# Maturing a Minibinder Against a Zinc Finger PHD-Type Domain from *Cryptosporidium*

The target is a zinc finger PHD-type domain-containing protein from *Cryptosporidium*.

Target sequence: MLDEGNCVICREIEFHKYRELKFVRCKCCEGYFHRICYGVSNIGEDDDCMVIVCDPCQFEAKLKGTYSLNCKRSNDCYRCIVCFKGGVLKRVLLPMKQGIQEYREYYKNSSHNSIWIHIDCAIYSSKYVSINNWRDLSCIEVVSTIPYKNPSPCYYCRVYVGVMHVCSHVDCNKTFHIHCLIQSKYYRRKNVRIKSDMTIEAYCHKHYNINLVSFYDSKLT

Starting binder, the first parent: MEDEVLQNFESFIDYLIEEYGVPEEVFSNAYVRRYAAVHYEYVKDDGEDLDSAIERFMDYLNR

Structure prediction before any mutation:
Amino acid sequence: MLDEGNCVICREIEFHKYRELKFVRCKCCEGYFHRICYGVSNIGEDDDCMVIVCDPCQFEAKLKGTYSLNCKRSNDCYRCIVCFKGGVLKRVLLPMKQGIQEYREYYKNSSHNSIWIHIDCAIYSSKYVSINNWRDLSCIEVVSTIPYKNPSPCYYCRVYVGVMHVCSHVDCNKTFHIHCLIQSKYYRRKNVRIKSDMTIEAYCHKHYNINLVSFYDSKLT
Amino acid sequence: MEDEVLQNFESFIDYLIEEYGVPEEVFSNAYVRRYAAVHYEYVKDDGEDLDSAIERFMDYLNR
């Protein structure tokens, strides 16, 4: 049984002691995530109203006058530009240059008026995507053309399109979307890390980051 | 001194590593980095007391 008590974004538990680590839920689509993970800034005295309308639901409400999302059963309407999966998405509000035109080829079945992205995909695709306001994740933009053609499919979802990572373990050739790894039942915190030079190490579920001595993974329980 | 710590986010990270003994590997986790960034912004943009923000972040790390 999947872990429904955890943040759908970072896969960690709720931590009630700190406001930023409390969960909010989407008013319409019942997604649960930490305030910080979705970029919900301090709401002041409104703590007992820990309900928001996520970006796709807000957009859908404007289009239809209701919060009934057609795309919650279909990823065709609301897909991440990086991995082509649905889920908890932020709107790309400031598409720049030619990126939006080139991405429409891949979004033929999605809304032509909007571009969407997972927060983890934005974080781990810094070559292609810039997060310009980290506090609320509001200024996400595409800064270079995303290469979508892949010779092998994602190990987890079997889809050939989107940004792939190769397992960082020596001689491992598994390729995958980082988002699909993170959403898998095998994901552990040590599978993905940001190096000091800001490059990404990503390990498949069999090779999680065994070479990293994590003070807080081993000492904090 | 605080001006140098708040020059940019990486200076804040270095301060936590050097002065509070936080292992560098802790900041390889994107969500830990994000929470550190929120505290940096509370001090820099909202004027929160630096020592108070760091104490709260350290309490999170030791949870």

Every structure and every outcome described here is a model's prediction, not a laboratory measurement.

## D59→S

The first mutant carried one swap on the binder's helix 5. In the parent, D59 formed a salt bridge with target K17 and also hydrogen-bonded to and packed against target Y18. Serine is smaller and uncharged.

Predicted affinity decreased sharply, and the parent stayed in place. The model did not settle on a reliable placement for the mutant, so no new contacts can be read. The likely reason is charge: serine is polar, but it cannot form a salt bridge with a lysine.

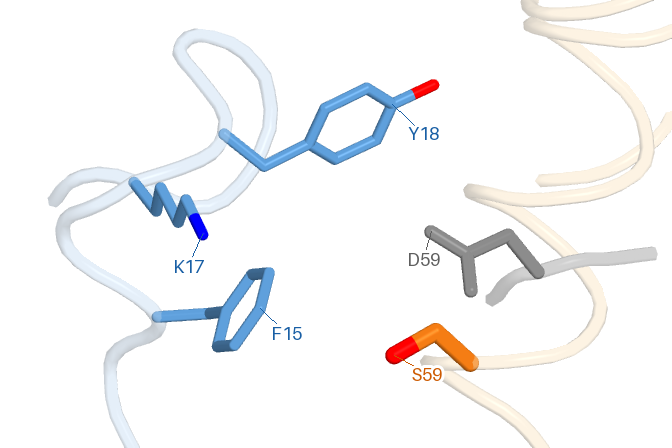
The D59→S swap, with the old side chain in gray, the new one in orange, and target residues F15, K17 and Y18 in blue. Only one of the repeated predictions is pictured each time, with dashes for its possible hydrogen bonds; some don't hold up in repeat predictions, and the text doesn't count them.

## A30→I / D59→Q / L61→R

This mutant combined three swaps. A30, on helix 4, packed against target Y124. D59 held the K17 and Y18 contacts just described. L61, near the end of helix 5, only grazed target L220.

The mutant ranked worse than the parent, which was kept. Its predicted pose was too uncertain to show what the new side chains touched. Glutamine, like serine, lacks the negative charge that paired with K17, which may have contributed, but the trial cannot separate that from the larger side chain at 30 or the new positive charge at 61.

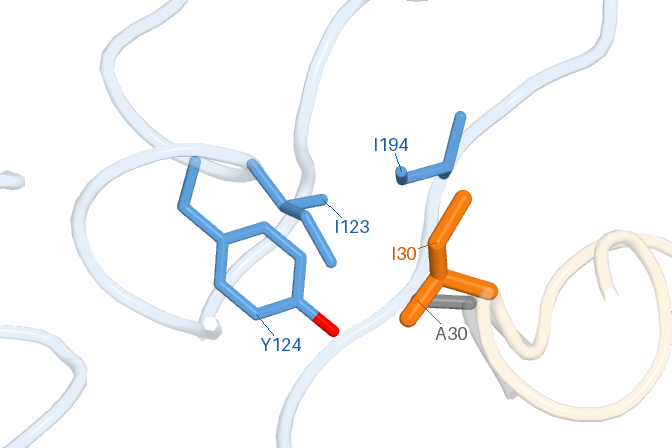
The A30→I swap, shown with target residues I123, Y124 and I194.

## R33→V / R56→F / D59→E

Here two arginines became hydrophobic and D59 became the other acidic residue. R33, on helix 4, made only slight contact with target I194 and M198. R56, on helix 5, packed on target Y18, beside the D59 contacts with K17 and Y18.

The combination was predicted to be strongly deleterious, so the parent did not change. Again no dependable pose emerged. Glutamate keeps aspartate's negative charge but is longer, so charge alone evidently did not rescue this mutant. Which swap did the damage remains open.

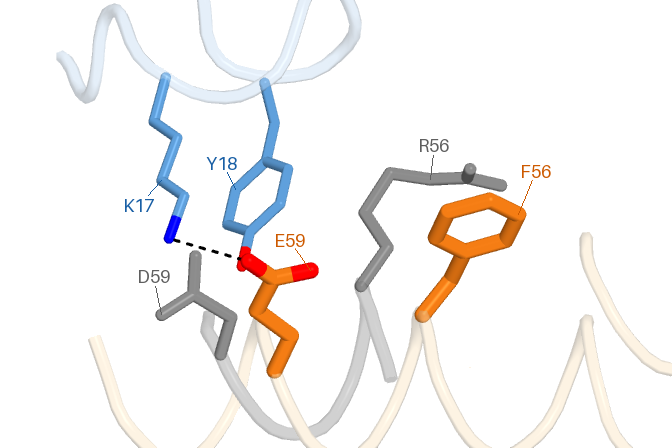
The D59→E and R56→F swaps, shown with target residues K17 and Y18.

## Y42→N

Y42 sits on helix 4, where it hydrogen-bonded to target E20 and packed against both E20 and target R135. The swap replaced this large aromatic side chain with a small polar one.

Predicted affinity increased, and this mutant became the new parent. N42 now hydrogen-bonded to R135, while the binder's own Y35, also on helix 4, gained a hydrogen bond to E20. A plausible reading is that the smaller side chain still satisfied a charged neighbor while leaving E20 available to Y35.

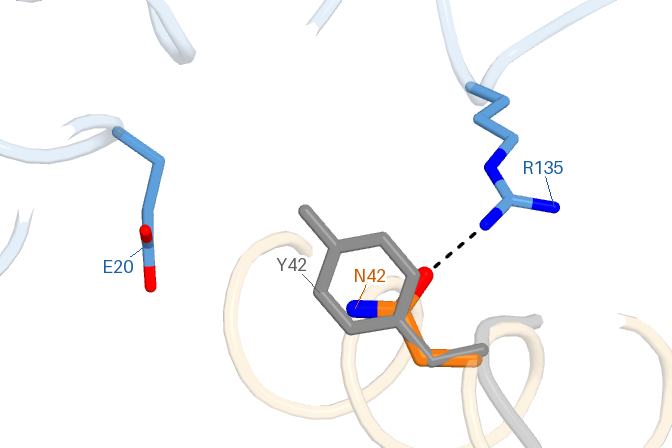
The Y42→N swap, shown with target residues E20 and R135.

## Y60→W

Y60, near the end of helix 5, packed on target L21. Tryptophan offered a larger aromatic surface at the same position.

The mutant ranked far worse, and the Y42→N design remained the parent. Its pose could not be trusted, so the fate of the L21 contact is unknown. Tryptophan's extra bulk may not have been accommodated in this parent, although no contact confirms that.

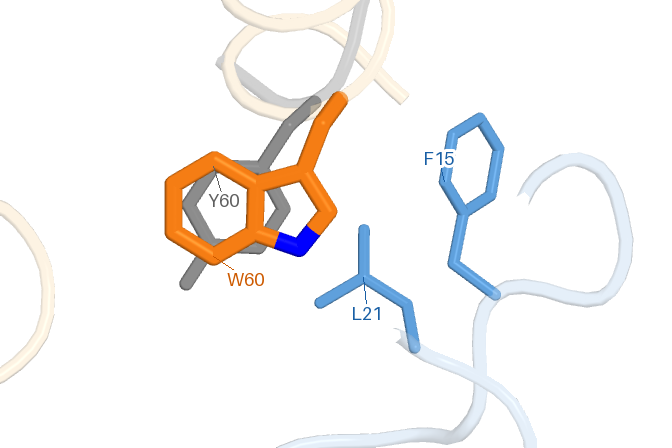
The Y60→W swap, with the mutant laid onto the parent's pose, shown with target residues F15 and L21.

## R34→W

R34 lies in the middle of helix 4. Its side chain hydrogen-bonded to the backbone of target I36, W134 and R135, and it packed on I36, W134 and L137. The swap exchanged a long, positively charged side chain for a bulky aromatic one.

Predicted affinity was much lower, and the parent was retained. W34 packed on target F15, L21, I36 and Y216, but in a different overall pose. Hydrophobic contact was therefore plentiful. What went missing was arginine's set of hydrogen bonds, a likely cause of the loss.

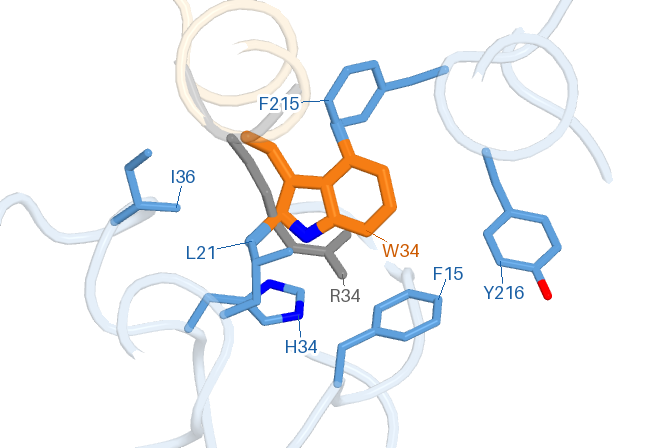
The R34→W swap, with the old binder laid onto the new pose, shown with target residues F15, L21, H34, I36, F215 and Y216.

## E25→I / R33→S / E41→N

Two of these three swaps removed negative charges. E25, on helix 3, formed a salt bridge with target R193 and packed on target L212. E41, on helix 4, formed a salt bridge with target R135. R33 merely brushed target M198.

The mutant was predicted to be highly deleterious, and the parent carried on. No reliable pose was available for comparison. Losing two acidic partners for target arginines is a reasonable suspect, but the swaps were never separated, so neither position can be blamed individually.

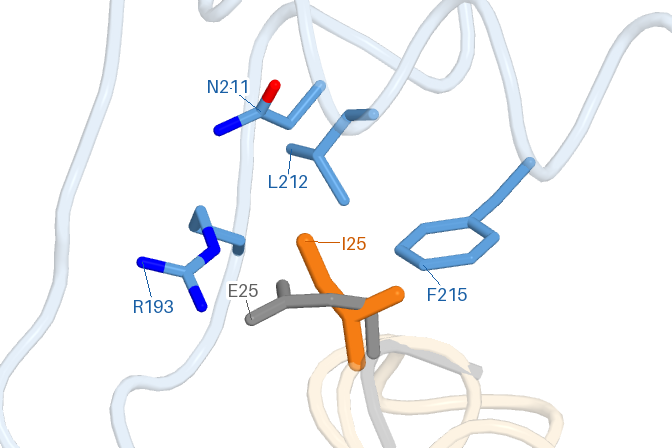
The E25→I swap, with the mutant laid onto the parent's pose, shown with target residues R193, N211, L212 and F215.

## N29→D

N29 sits in the loop between helices 3 and 4, where it had only marginal contact with target Y216. Aspartate is similar in size but adds a negative charge.

The swap was predicted to be neutral, and the parent was kept. D29 did hydrogen-bond to Y216 and pack against it, so the modelled contacts improved without a matching gain in rank. A new hydrogen bond in a model is no guarantee of higher predicted affinity.

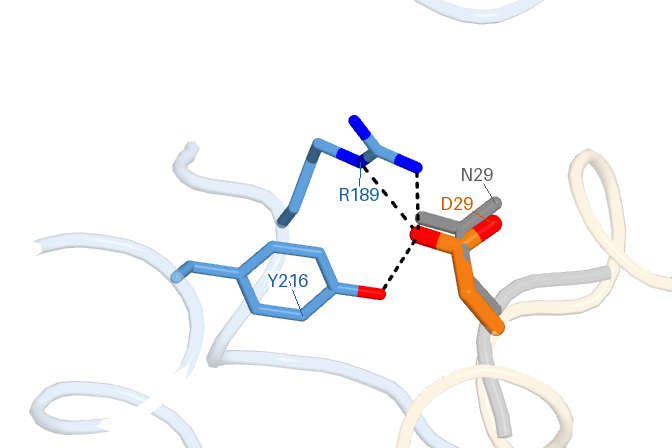
The N29→D swap, shown with target residues R189 and Y216.

## S28→Y

S28, at the end of helix 3, packed on target R193, and its backbone hydrogen-bonded with the backbone of target I194. The swap put a large aromatic side chain where a very small one had been.

Predicted affinity dropped steeply, leaving the parent unchanged. Both listed contacts survived, yet the binder shifted on the target. The contacts alone do not explain the result; the added bulk may have forced the shift.

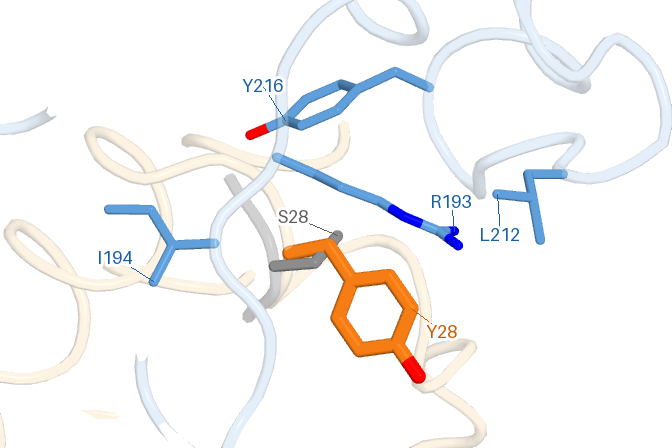
The S28→Y swap, shown with target residues R193, I194, L212 and Y216.

## R34→E

This mutant returned to R34, with its side-chain hydrogen bonds to the backbone of I36, W134 and R135 and its packing on I36, W134 and L137. Glutamate reversed the charge.

It ranked far worse, so the parent held. The model gave no pose firm enough to interpret. Like tryptophan, glutamate cannot supply arginine's combination of length, positive charge and hydrogen bonding, which probably accounts for both failures.

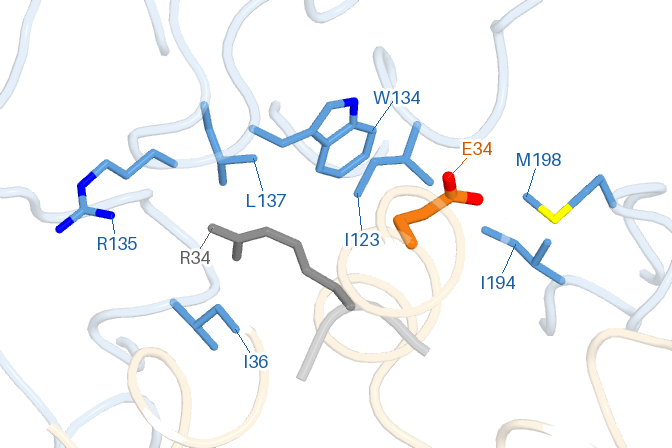
The R34→E swap, shown with target residues I36, I123, W134, R135, L137, I194 and M198.

## S28→V

Valine was tried in place of S28, which still packed on R193 and shared its backbone hydrogen bond with I194. It is much smaller than tyrosine, but larger than serine and nonpolar.

The swap was predicted to be strongly deleterious, and the parent remained. The new pose was too uncertain to show whether the backbone hydrogen bond survived. Taken with the tyrosine result, this suggests little tolerance for extra bulk here, though valine's lack of polarity could also matter.

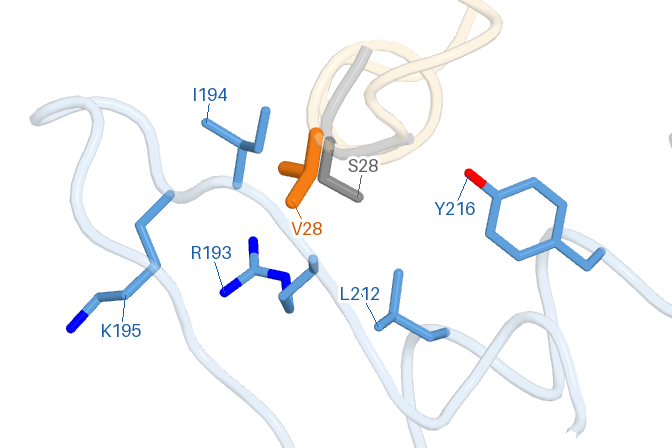
The S28→V swap, with the mutant laid onto the parent's pose, shown with target residues R193, I194, K195, L212 and Y216.

## Y60→F

Phenylalanine keeps the ring of Y60 but drops its hydroxyl. The parent's Y60 packed on target L21.

Predicted affinity decreased, and the parent stayed. F60 packed on target I36 instead, within a different pose. Y60 had no listed hydrogen bond to lose, so the contacts do not explain why so modest a change had this effect.

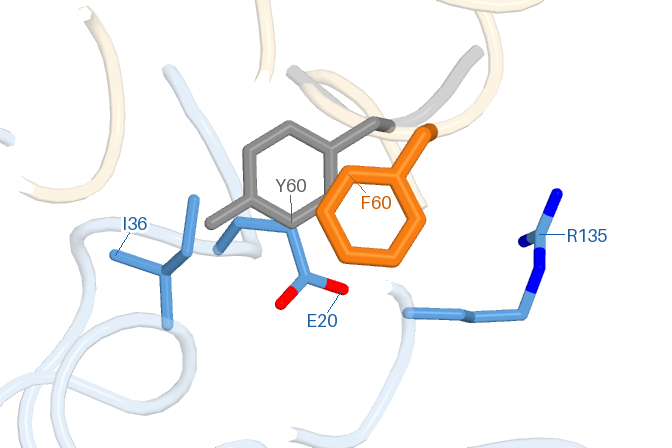
The Y60→F swap, with the old binder laid onto the new pose, shown with target residues E20, I36 and R135.

## V26→I / N29→H / R63→Y

These swaps spanned helix 3, the following loop and the binder's C-terminus. V26 had no lasting contact with the target, and N29 only skimmed Y216. R63 was busier, forming a salt bridge with target E12 and packing on target F15.

The mutant ranked far worse, and the parent was retained. No trustworthy pose was produced. Replacing R63 with an uncharged tyrosine removes the partner for E12, a likely contributor, though the other two swaps were not ruled out.

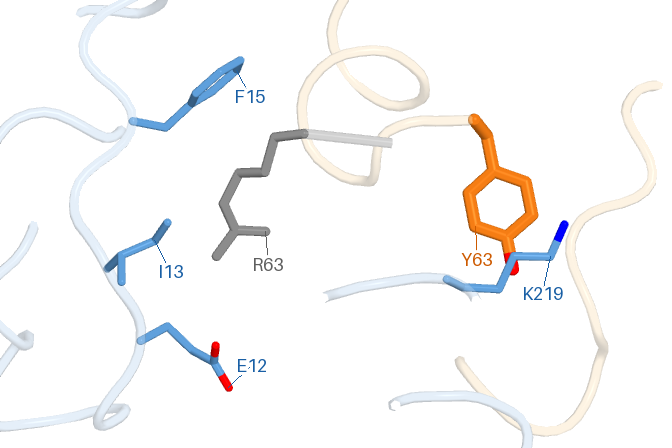
The R63→Y swap, with the mutant laid onto the parent's pose, shown with target residues E12, I13, F15 and K219.

## Y31→F / H39→L / Y60→W

Two aromatic swaps were joined here by a histidine-to-leucine change. Y31, on helix 4, hydrogen-bonded to the backbone of target I9 and packed on I9, C10 and I123. H39, on the same helix, scarcely reached target E20. Y60 packed on L21.

Predicted affinity increased, and this mutant became the parent. F31 packed on target C10, E12, L21, H34, I36 and C37, while W60 covered E12, I13, F15 and L21. L39 had no stable target contact, and the binder's R63 gained packing on I13. The broader nonpolar contact is a plausible source of the gain. Since Y60→W had failed alone in the previous parent, its effect appears to depend on context; credit belongs to the set, not to any one swap.

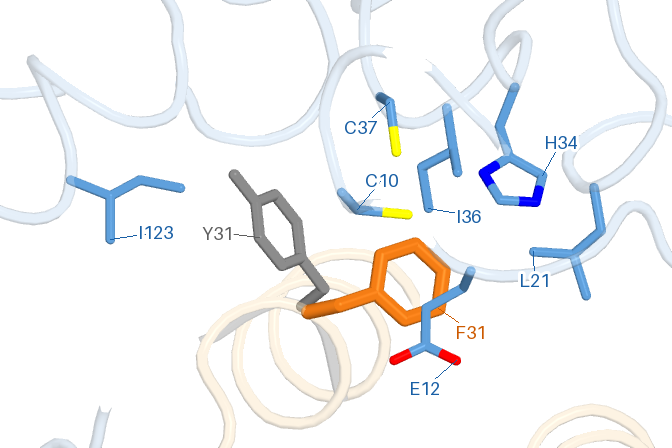
The Y31→F swap, shown with target residues C10, E12, L21, H34, I36, C37 and I123.

## A37→F

A37, on helix 4, had no steady contact with the target. Phenylalanine extended a large aromatic side chain from that position.

The mutant ranked better and became the new parent. F37 packed on target W134, and R34 gained packing on I36. There were costs: E25 lost its packing on L212, and R34 lost a hydrogen bond to the backbone of target C37. Aromatic contact with W134 probably outweighed them.

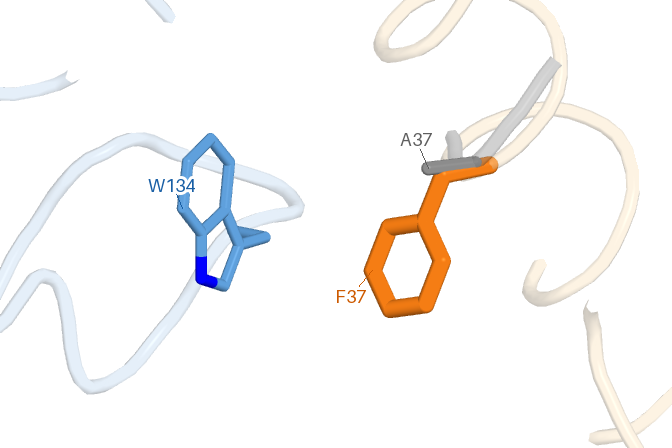
The A37→F swap, shown with target residue W134.

## E25→A / Y35→A / D59→A

Three side chains were cut back to alanine. E25 now made only faint contact with target R193. Y35 hydrogen-bonded to E20 and packed on E20, L21 and I36. D59 kept its salt bridge with K17, its hydrogen bond to Y18, and packing on F15 and Y18.

Predicted affinity fell sharply, and the parent was unchanged. No reliable pose remained. Alanine can replace neither the charge of D59 nor the ring and hydroxyl of Y35, so losses at both are likely, but their shares cannot be divided.

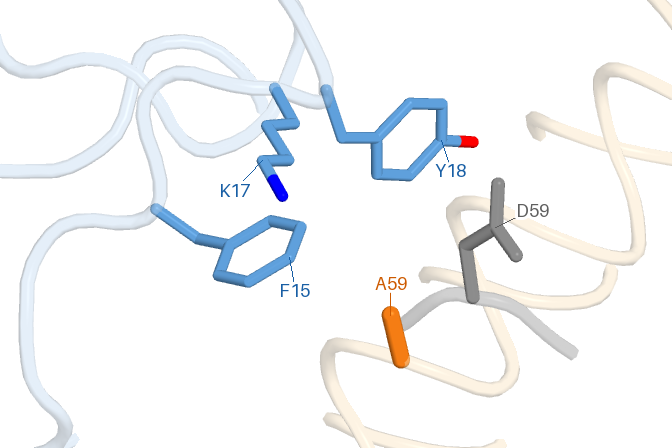
The D59→A swap, shown with target residues F15, K17 and Y18.

## R56→N

R56, on helix 5, packed on target Y18 and formed a salt bridge with target E20. Asparagine is shorter and uncharged.

The swap was predicted to be highly deleterious, and the parent was kept. N56 still packed on Y18, but the salt bridge was gone, as was Y35's hydrogen bond to E20. Losing the positive charge opposite E20 is the likeliest reason.

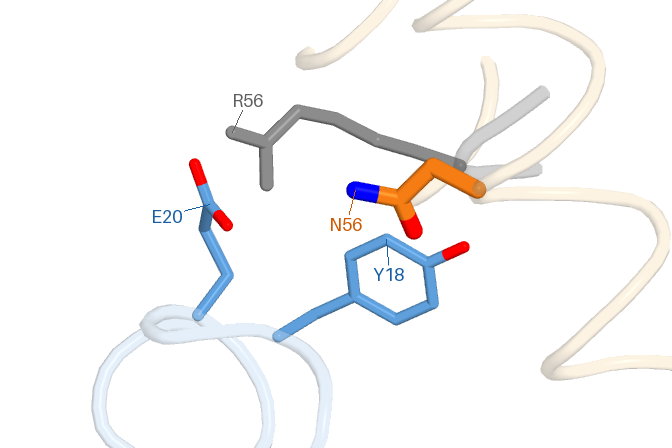
The R56→N swap, shown with target residues Y18 and E20.

## N29→D, revisited

The same loop swap was then made in the newer parent, where N29 lightly touched target R189.

This time the mutant ranked worse, and the parent stayed. D29 grazed R189 and Y216, without the hydrogen bond to Y216 seen earlier. These weak contacts do not fully explain the drop, but they show that a swap's predicted effect can change with its background.

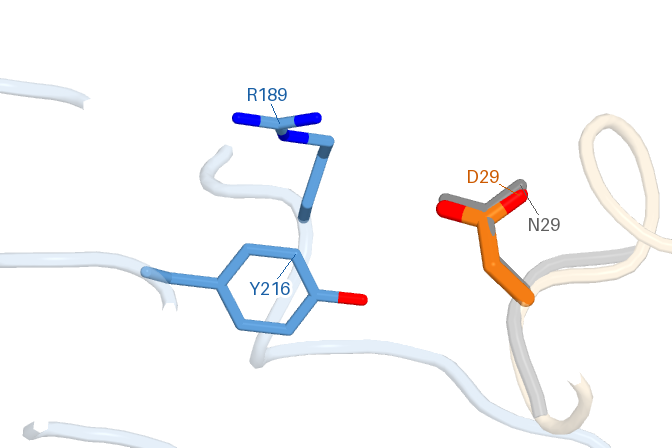
The N29→D swap in the newer parent, shown with target residues R189 and Y216.

## The best design

The best design overall was the A37→F mutant, which also carried Y31→F, H39→L, Y42→N and Y60→W. It ranked far better than the starting binder, and its interface was predicted with confidence.

Best design sequence: MEDEVLQNFESFIDYLIEEYGVPEEVFSNAFVRRYAFVLYENVKDDGEDLDSAIERFMDWLNR

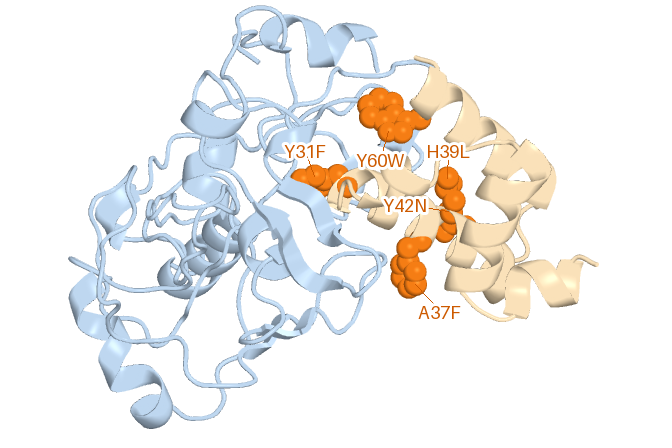
The whole final complex, with the target in pale blue, the binder in pale orange, and the side chains that differ from the start as orange spheres.

## What this target wants from a binder

The predictions favor a helix 4 that combines aromatic packing with well-placed polar contacts. R34 is its clearest anchor: neither an aromatic nor an acidic replacement was tolerated, so a long, positively charged side chain that can reach the backbone of I36, W134 and R135 is preferred. Next to it, phenylalanine at 37 suits target W134. Phenylalanine at 31 also belongs to the best design, packing on I9, C10, D120 and I123, though its own contribution was never isolated.

Around target R135, a small polar residue at 42 is favored over tyrosine, alongside the acidic E41 and D46. E41 was changed only in a group, and D46 was never tested, so their importance is inferred from their salt bridges. Y35 likewise looks valuable for its contacts with E20, L21 and I36, but was only removed together with other residues.

On helix 5, the predictions favor aspartate at 59 to face K17 and Y18. Serine alone failed, and mutants containing glutamine, glutamate or alanine there fared badly too, though those came with other swaps. A positive charge at 56 suits E20, and asparagine was a poor substitute. Position 60 calls for caution: tryptophan is part of the best design, yet it failed alone in an earlier parent, as did phenylalanine. At 63, arginine can pair with E12, although it also sits near the like-charged R189, and its replacement was tested only in a group.

At the end of helix 3, position 28 is best kept small, with serine favored over valine or tyrosine. Position 29 offers little: aspartate there was neutral at first and unfavorable later. Overall, the predictions advise against discarding charges that face K17, E20 or R135, against adding bulk at 28, and against assuming that a new contact, or a swap that worked in one parent, will help in the next.